Interviewer: The target is a lipocalin/cytosolic fatty-acid binding domain-containing protein from Cotesia.

Target sequence: MAEAVDCQKPQVELLDLDRYAGTWYTYERSCSDCMNLTKCSRASWSKPDQNGNSTVIISEFSEISFSLSEVTSKAYIEDNKIINKIYVPAVGTVQLEFWILATDYDTYSIVYSCKVDRDKPVIEGVIYTRTRQIDLNMTAIAQNVYNFQKIEMPAMIKVEQENCF

Starting minibinder: SEEERERARRELYEKLLELQREFGLTFILAVIVLRYVMRRKGYPFEWDYAPLITLDDLRDFVEDIASRNPELLEEVRRRRRR

Computed backbone of the complex, before any changes:
């Protein structure tokens, strides 16, 4: 196979997993061509263990099951990139890789990933907040973060965080 | 053989990626679709059986759940025609 296809590697600070622990609610996620069938998405990070591994519980409400679904995963840092491994019985281990472009640990986190899919770079992103409701224009904040990195922010959809009992 | 099993698993993963691309699903939702299809077919949710699920099986299920909402159903059918 003869091709050269590059994802941009952002310049990011080393993430402090102790400070990153806790719950992050999905404010917006990348979606260029999607159906909005989920809501109330969140990720809960444990503090890292002695080997630097955090347990990350990823959950969302699904219109298919009308219930909250959770997936448990492990995450650690390698070269300032988060490696997130999810075991799915019927599928095996799925590895996700992403960077935290910016976070203040107490309010928001701007997440970027990029992988080559069928010879094309595919950028995905997530905007997380510490609370389900936030009185900030997180889209504008994320856009500024992406602009600083000279990375094109992908199209985003808002994730519903109301009525998430 | 173990080689055949690994090839089948890679092919399954590609089916899930295609389902995600076609309908813009989250990873969790694509896995849920697979689980429901496997349950419907009477298979345990295990990697020896999951590769038996075809992409069309997955698409049909997405259309089935969409049938309860006419606007959603039309969107699903539009995407399948692409």
């Amino acid at each position: 196979m003869a091709e050269a296809v590059d994802c941009q590697k952002p310049q990011v600070e080393l993430l402090d997993l102790d400070r990153y622990a806790g719950t992050w609610y999905t404010y917006e996620r990348s979606c260029s061509d999607c159906m909005n069938l989920t809501k109330c998405s969140r990720a809960s990070w444990s503090k890292p263990d002695q080997n630097g591994n955090s347990t990350v519980i990823i959950s969302e409400f699904s219109e298919i099951s009308f219930s909250l679904s959770e997936v448990t995963s492990k995450a650690y840092i390698e070269d300032n990139k988060i490696i997130n491994k999810i075991y799915v019985p019927a599928v095996g281990t799925v590895q996700l890789e992403f960077w935290i472009l910016a976070t203040d640990y107490d309010t928001y986190s701007i997440v970027y990933s990029c992988k080559v899919d069928r010879d094309k770079p595919v950028i995905e992103g997530v905007i997380y907040t510490r609370t389900r409701q936030i009185d900030l224009n997180m889209t504008a904040i994320a856009q500024n973060v992406y602009n600083f990195q000279k990375i094109e922010m992908p199209a985003m959809i808002k994730v519903e965080q109301e009525n998430c009992f | 053989s173990e080689e055949e099993r690994e090839r089948a698993r890679r092919e399954l993963y590609e089916k899930l990626l295609e389902l995600q691309r076609e309908f813009g699903l989250t990873f969790i939702l694509a896995v849920i679709v697979l689980r429901y299809v496997m349950r419907r077919k009477g298979y345990p949710f295990e990697w020896d059986y999951a590769p038996l699920i075809t992409l069309d099986d997955l698409r049909d299920f997405v259309e089935d759940i969409a049938s309860r909402n006419p606007e959603l159903l039309e969107e699903v059918r539009r995407r399948r025609r692409r």

Designer: All structures, and all verdicts on whether binding rises, falls or holds, are computed rather than measured.

Interviewer: The first trial is G24→V. This binder loop glycine only grazes the target's R29, D33, C34 and M35. Does the variant lose or gain affinity?

Designer: It loses a great deal of predicted affinity, and no reliable pose emerges. The loop may need glycine's flexibility or lack room for a side chain.

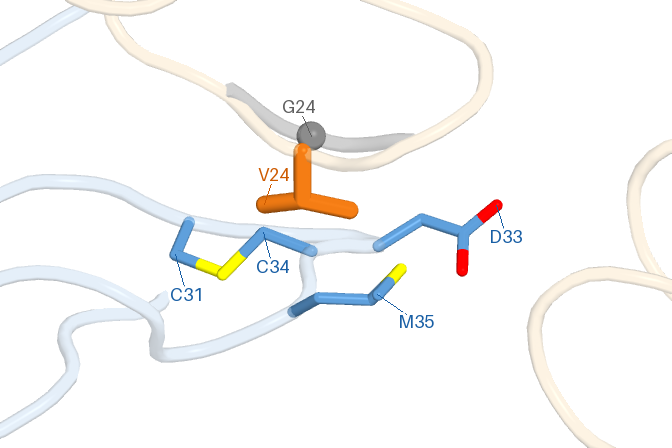
G24→V overlaid on the earlier pose near target D33, C34 and M35, with the old residue gray, the new orange and the target blue. The close-ups each come from a single predicted structure, whose polar contacts are dashed; the text goes by what most predictions agree on, which may be fewer bonds.

Interviewer: Binder L29, in helix 2, rests against target L37, T38 and I64, and W47, in helix 3, against target A90. Would L29→G + W47→L mature affinity?

Designer: No, predicted affinity erodes and the pose becomes uncertain. Glycine removes a hydrophobic side chain and can loosen a helix, but either swap could be responsible.

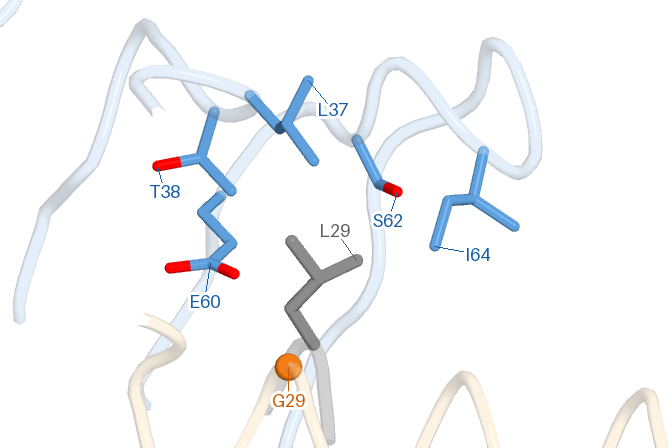
L29→G overlaid on the earlier pose near target L37, T38 and I64.

Interviewer: In helix 1, binder R21 forms a salt bridge with target D117 and lies against the like-charged R118. Say whether R21→S raises binding.

Designer: It doesn't; it lowers predicted binding, leaving no dependable pose. The salt bridge and packing probably outweigh any repulsion from R118.

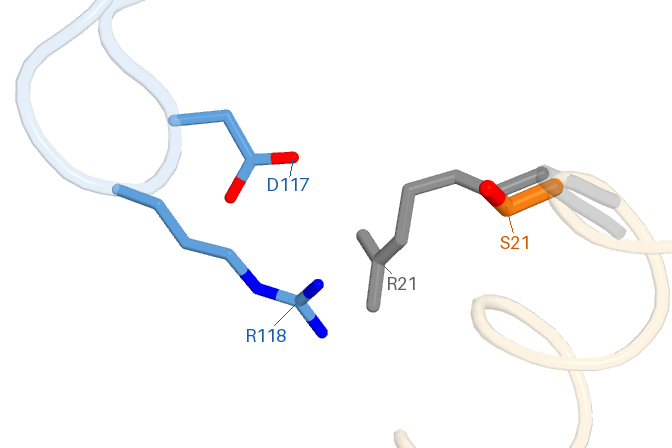
R21→S near target D117 and R118.

Interviewer: Binder I32, in helix 2, touches target I64. R79, in helix 5, packs against target D33, C34 and M35, hydrogen-bonds to the first two's backbone and salt-bridges D33. Is I32→M + R79→I a loss or a gain?

Designer: A large predicted loss, without a trustworthy pose. Isoleucine cannot supply arginine's polar bonds, though methionine may share the blame.

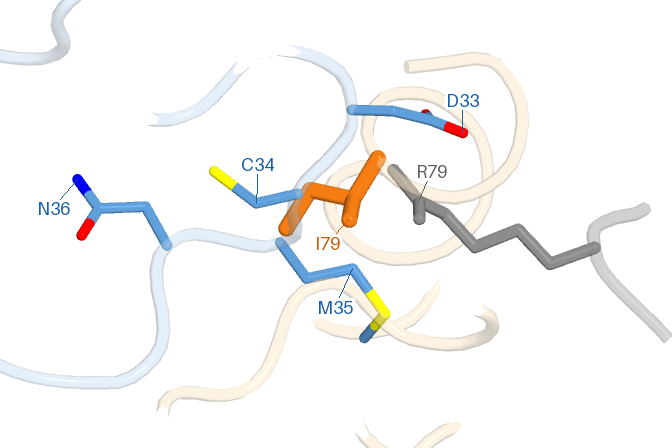
R79→I overlaid on the earlier pose near target D33, C34 and M35.

Interviewer: Would G24→Y + I28→N mature affinity? Besides the lightly touching glycine, it replaces a helix 2 residue lying against target I58, E60 and V71.

Designer: No, modelled affinity erodes sharply, and the binder has no clear placement. Tyrosine may disturb the loop, as valine seemingly does, and asparagine suits hydrophobic neighbours poorly. The effects can't be separated.

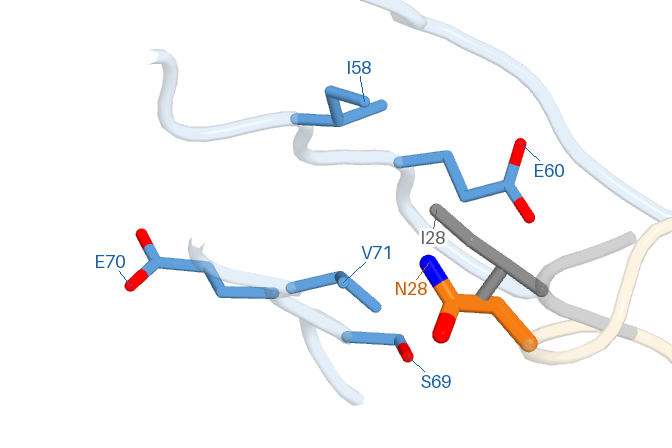
I28→N near target I58, E60 and V71.

Interviewer: Binder loop residue F45 contacts target V88, P89 and A90, while R79 holds target D33 through M35. Say whether F45→L + R79→Y raises binding.

Designer: It doesn't; predicted binding falls steeply, with no convincing pose. Losing the charge at 79 is one suspect, and the smaller surface at 45 another.

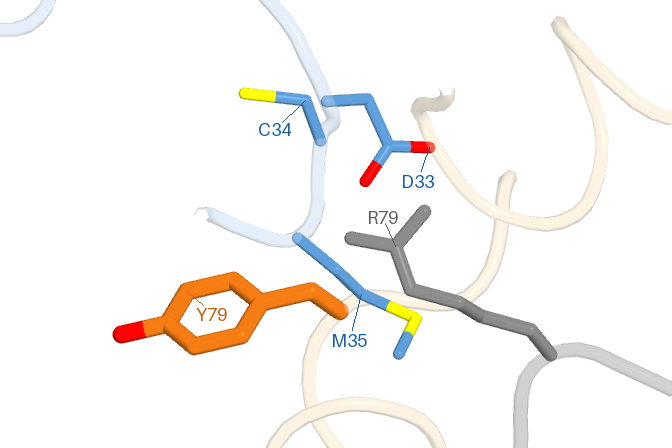
R79→Y overlaid on the earlier pose near target D33, C34 and M35.

Interviewer: Binder R35, in helix 2, has no lasting contact with the target. Does R35→Q lose or gain affinity?

Designer: It gains predicted affinity and becomes the working design. Q35 meets target P89, whose nonpolar ring may prefer an uncharged neighbour. Binder R9 and Y13 also pick up target V91, and L12 picks up A90. Meanwhile, binder L16, I32 and F45 let go of target V91, I64 and V88 respectively, so the benefit may come from a broader resettling.

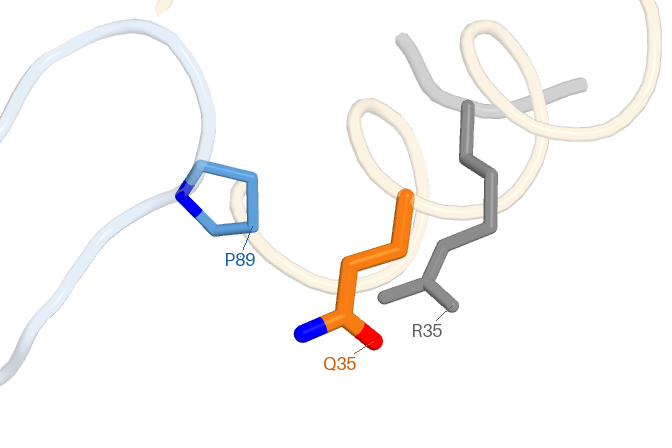
R35→Q near target P89.

Interviewer: Binder R79 now salt-bridges target D33 and leans on M35. Would R79→N mature the working design's affinity?

Designer: No, predicted affinity erodes severely and the pose is unresolved. Polarity alone seems insufficient, since asparagine lacks arginine's reach and charge.

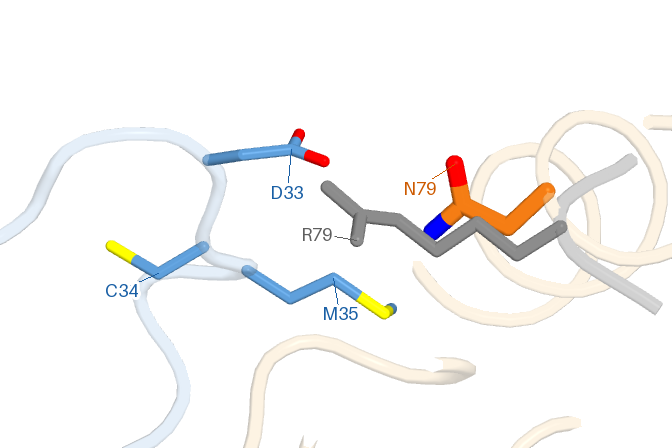
R79→N overlaid on the earlier pose near target D33, C34 and M35.

Interviewer: Binder K15, in helix 1, makes no steady target contact, and W47 now just brushes target A90. Say whether K15→R + W47→S raises binding.

Designer: It does, by a large predicted margin, and both swaps join the working design. R15 still has no steady partner, and S47 only skims A90, although binder F27 gains contact with target L96. These contacts don't explain so large a gain, and neither swap can be credited alone.

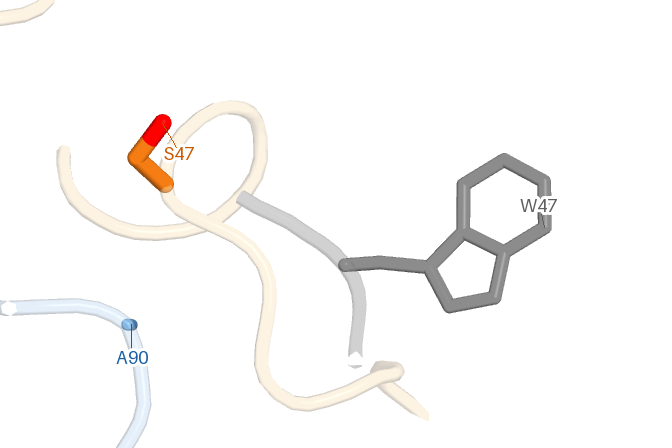
W47→S near target A90, with the old binder overlaid on the new pose.

Interviewer: Binder L29 sits against target L37 and I64. Is L29→Q a loss or a gain?

Designer: A heavy predicted loss. Q29 keeps both neighbours and adds hydrogen bonds to target T38 and the L37 backbone. However, binder F27 leaves target L96, M38 leaves P89, and F45 loses a backbone hydrogen bond with Y87. As the glycine-containing variant also hints, this spot probably wants a hydrophobic side chain, and new hydrogen bonds don't compensate.

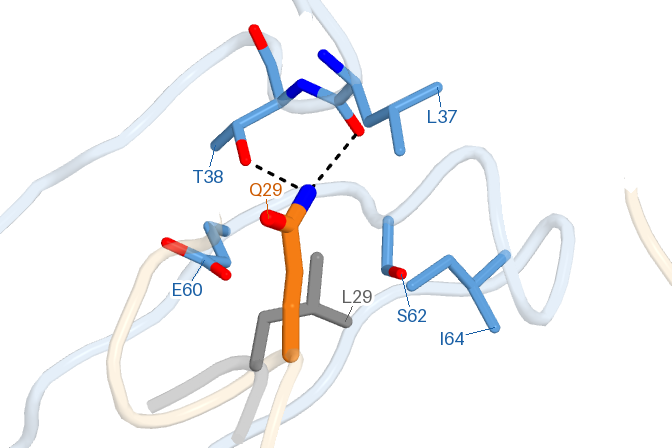
L29→Q near target L37, T38 and I64.

Interviewer: Binder V31, in helix 2, touches target V88. Would V31→I mature affinity?

Designer: Yes, predicted affinity matures, and the working design takes the swap. I31 still meets V88, while binder F27 gives up its contact there. The extra carbon plausibly fills this hydrophobic spot more snugly.

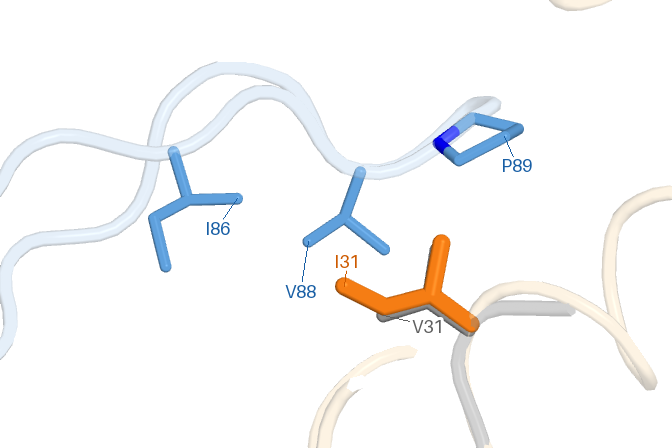
V31→I near target I86, V88 and P89.

Interviewer: Binder I65, in helix 4, lies against target I64. Say whether I65→V raises binding.

Designer: It doesn't; predicted binding is about flat, so isoleucine stays. Valine reaches the same partner, suggesting the extra carbon matters little here.

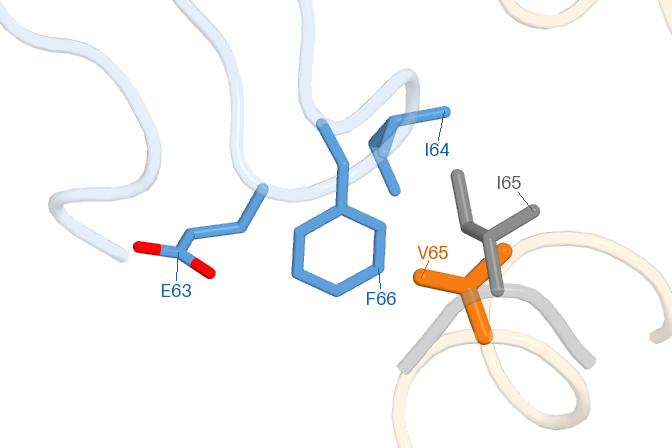
I65→V near target E63, I64 and F66.

Interviewer: Binder I28 contacts target I58, E60 and V71. Does I28→L lose or gain affinity?

Designer: Neither, by prediction, and the working design keeps I28. Leucine retains those partners and adds target S59 and E70. Either hydrophobic shape seems to fit, and touching more residues brings no evident benefit.

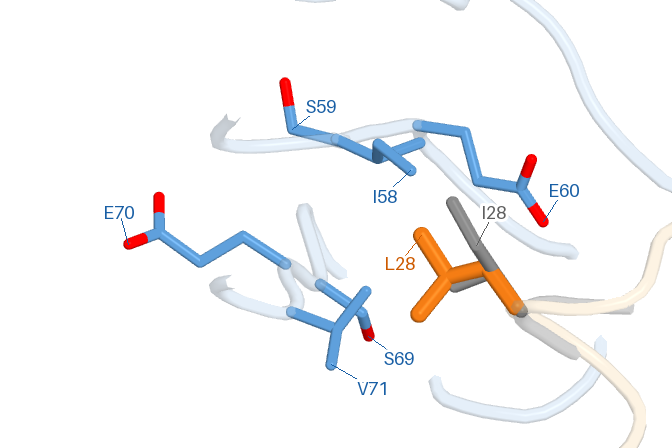
I28→L near target I58, S59, E60, E70 and V71.

Interviewer: Binder R79 packs along target D33 through M35, with its salt bridge and hydrogen bonds to the backbone. Would R79→W mature affinity?

Designer: No, predicted affinity erodes, so arginine stays. Tryptophan keeps the packing but loses the polar bonds. Binder R21 also parts from target D117 and R118, and the backbone hydrogen bond with target M35 passes from binder F23 to G24. Binder I31 and I32 gain target V71 and E60 respectively, apparently too little to compensate. Every replacement tried at 79 lacks the positive charge, a likely common cause.

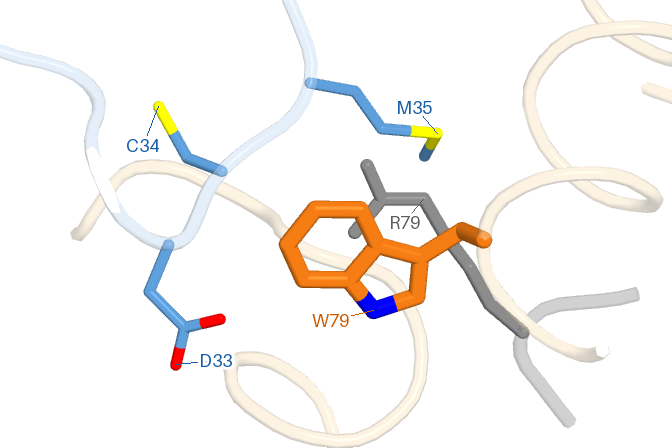
R79→W near target D33, C34 and M35.

Interviewer: Binder L34, in helix 2, rests on target P89. Say whether L34→R raises binding.

Designer: It doesn't; it greatly lowers predicted binding. Arginine hydrogen-bonds to P89's backbone but loses the packing. Binder R21, F27 and L29 also separate from target R118, L96 and L37 respectively. A long, charged side chain at this nonpolar site probably displaces the helix.

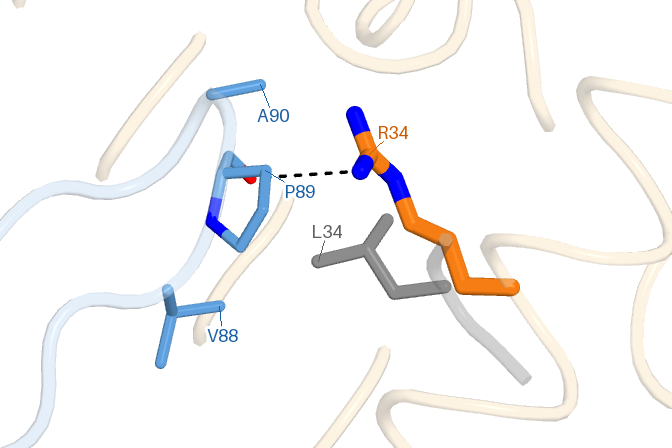
L34→R near target V88, P89 and A90.

Interviewer: Which design comes out best overall?

Designer: The one carrying R35→Q + K15→R + W47→S + V31→I. It has a confidently modelled interface and is predicted to bind far better than the starting design.

Final sequence: SEEERERARRELYERLLELQREFGLTFILAIIVLQYVMRRKGYPFESDYAPLITLDDLRDFVEDIASRNPELLEEVRRRRRR

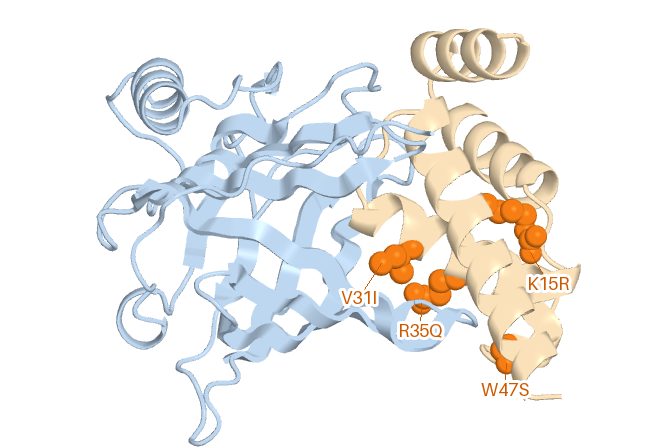
The whole final complex, with the target pale blue, the binder pale orange and side chains that differ from the start as orange spheres.

Interviewer: What does this target want from a binder?

Designer: The predictions favor a hydrophobic helix 2: F27 against target I86, V94 and L96, isoleucine or leucine at 28 against I58 and V71, leucine at 29 against L37, isoleucine at 31 against V88, and leucine at 34 against P89. Binder L12 and Y13 cover target V91, and L72 and V76 cover M35, though no trial tests those.

They also favor binder arginines at 21 and 79, paired with target D117 and D33, along with glycine at 24, glutamine at 35, and R15 together with S47. Isoleucine or valine serves at 65. They argue against adding bulk at 24, removing either salt bridge, or trading the hydrophobic packing at 29 and 34 for hydrogen bonds.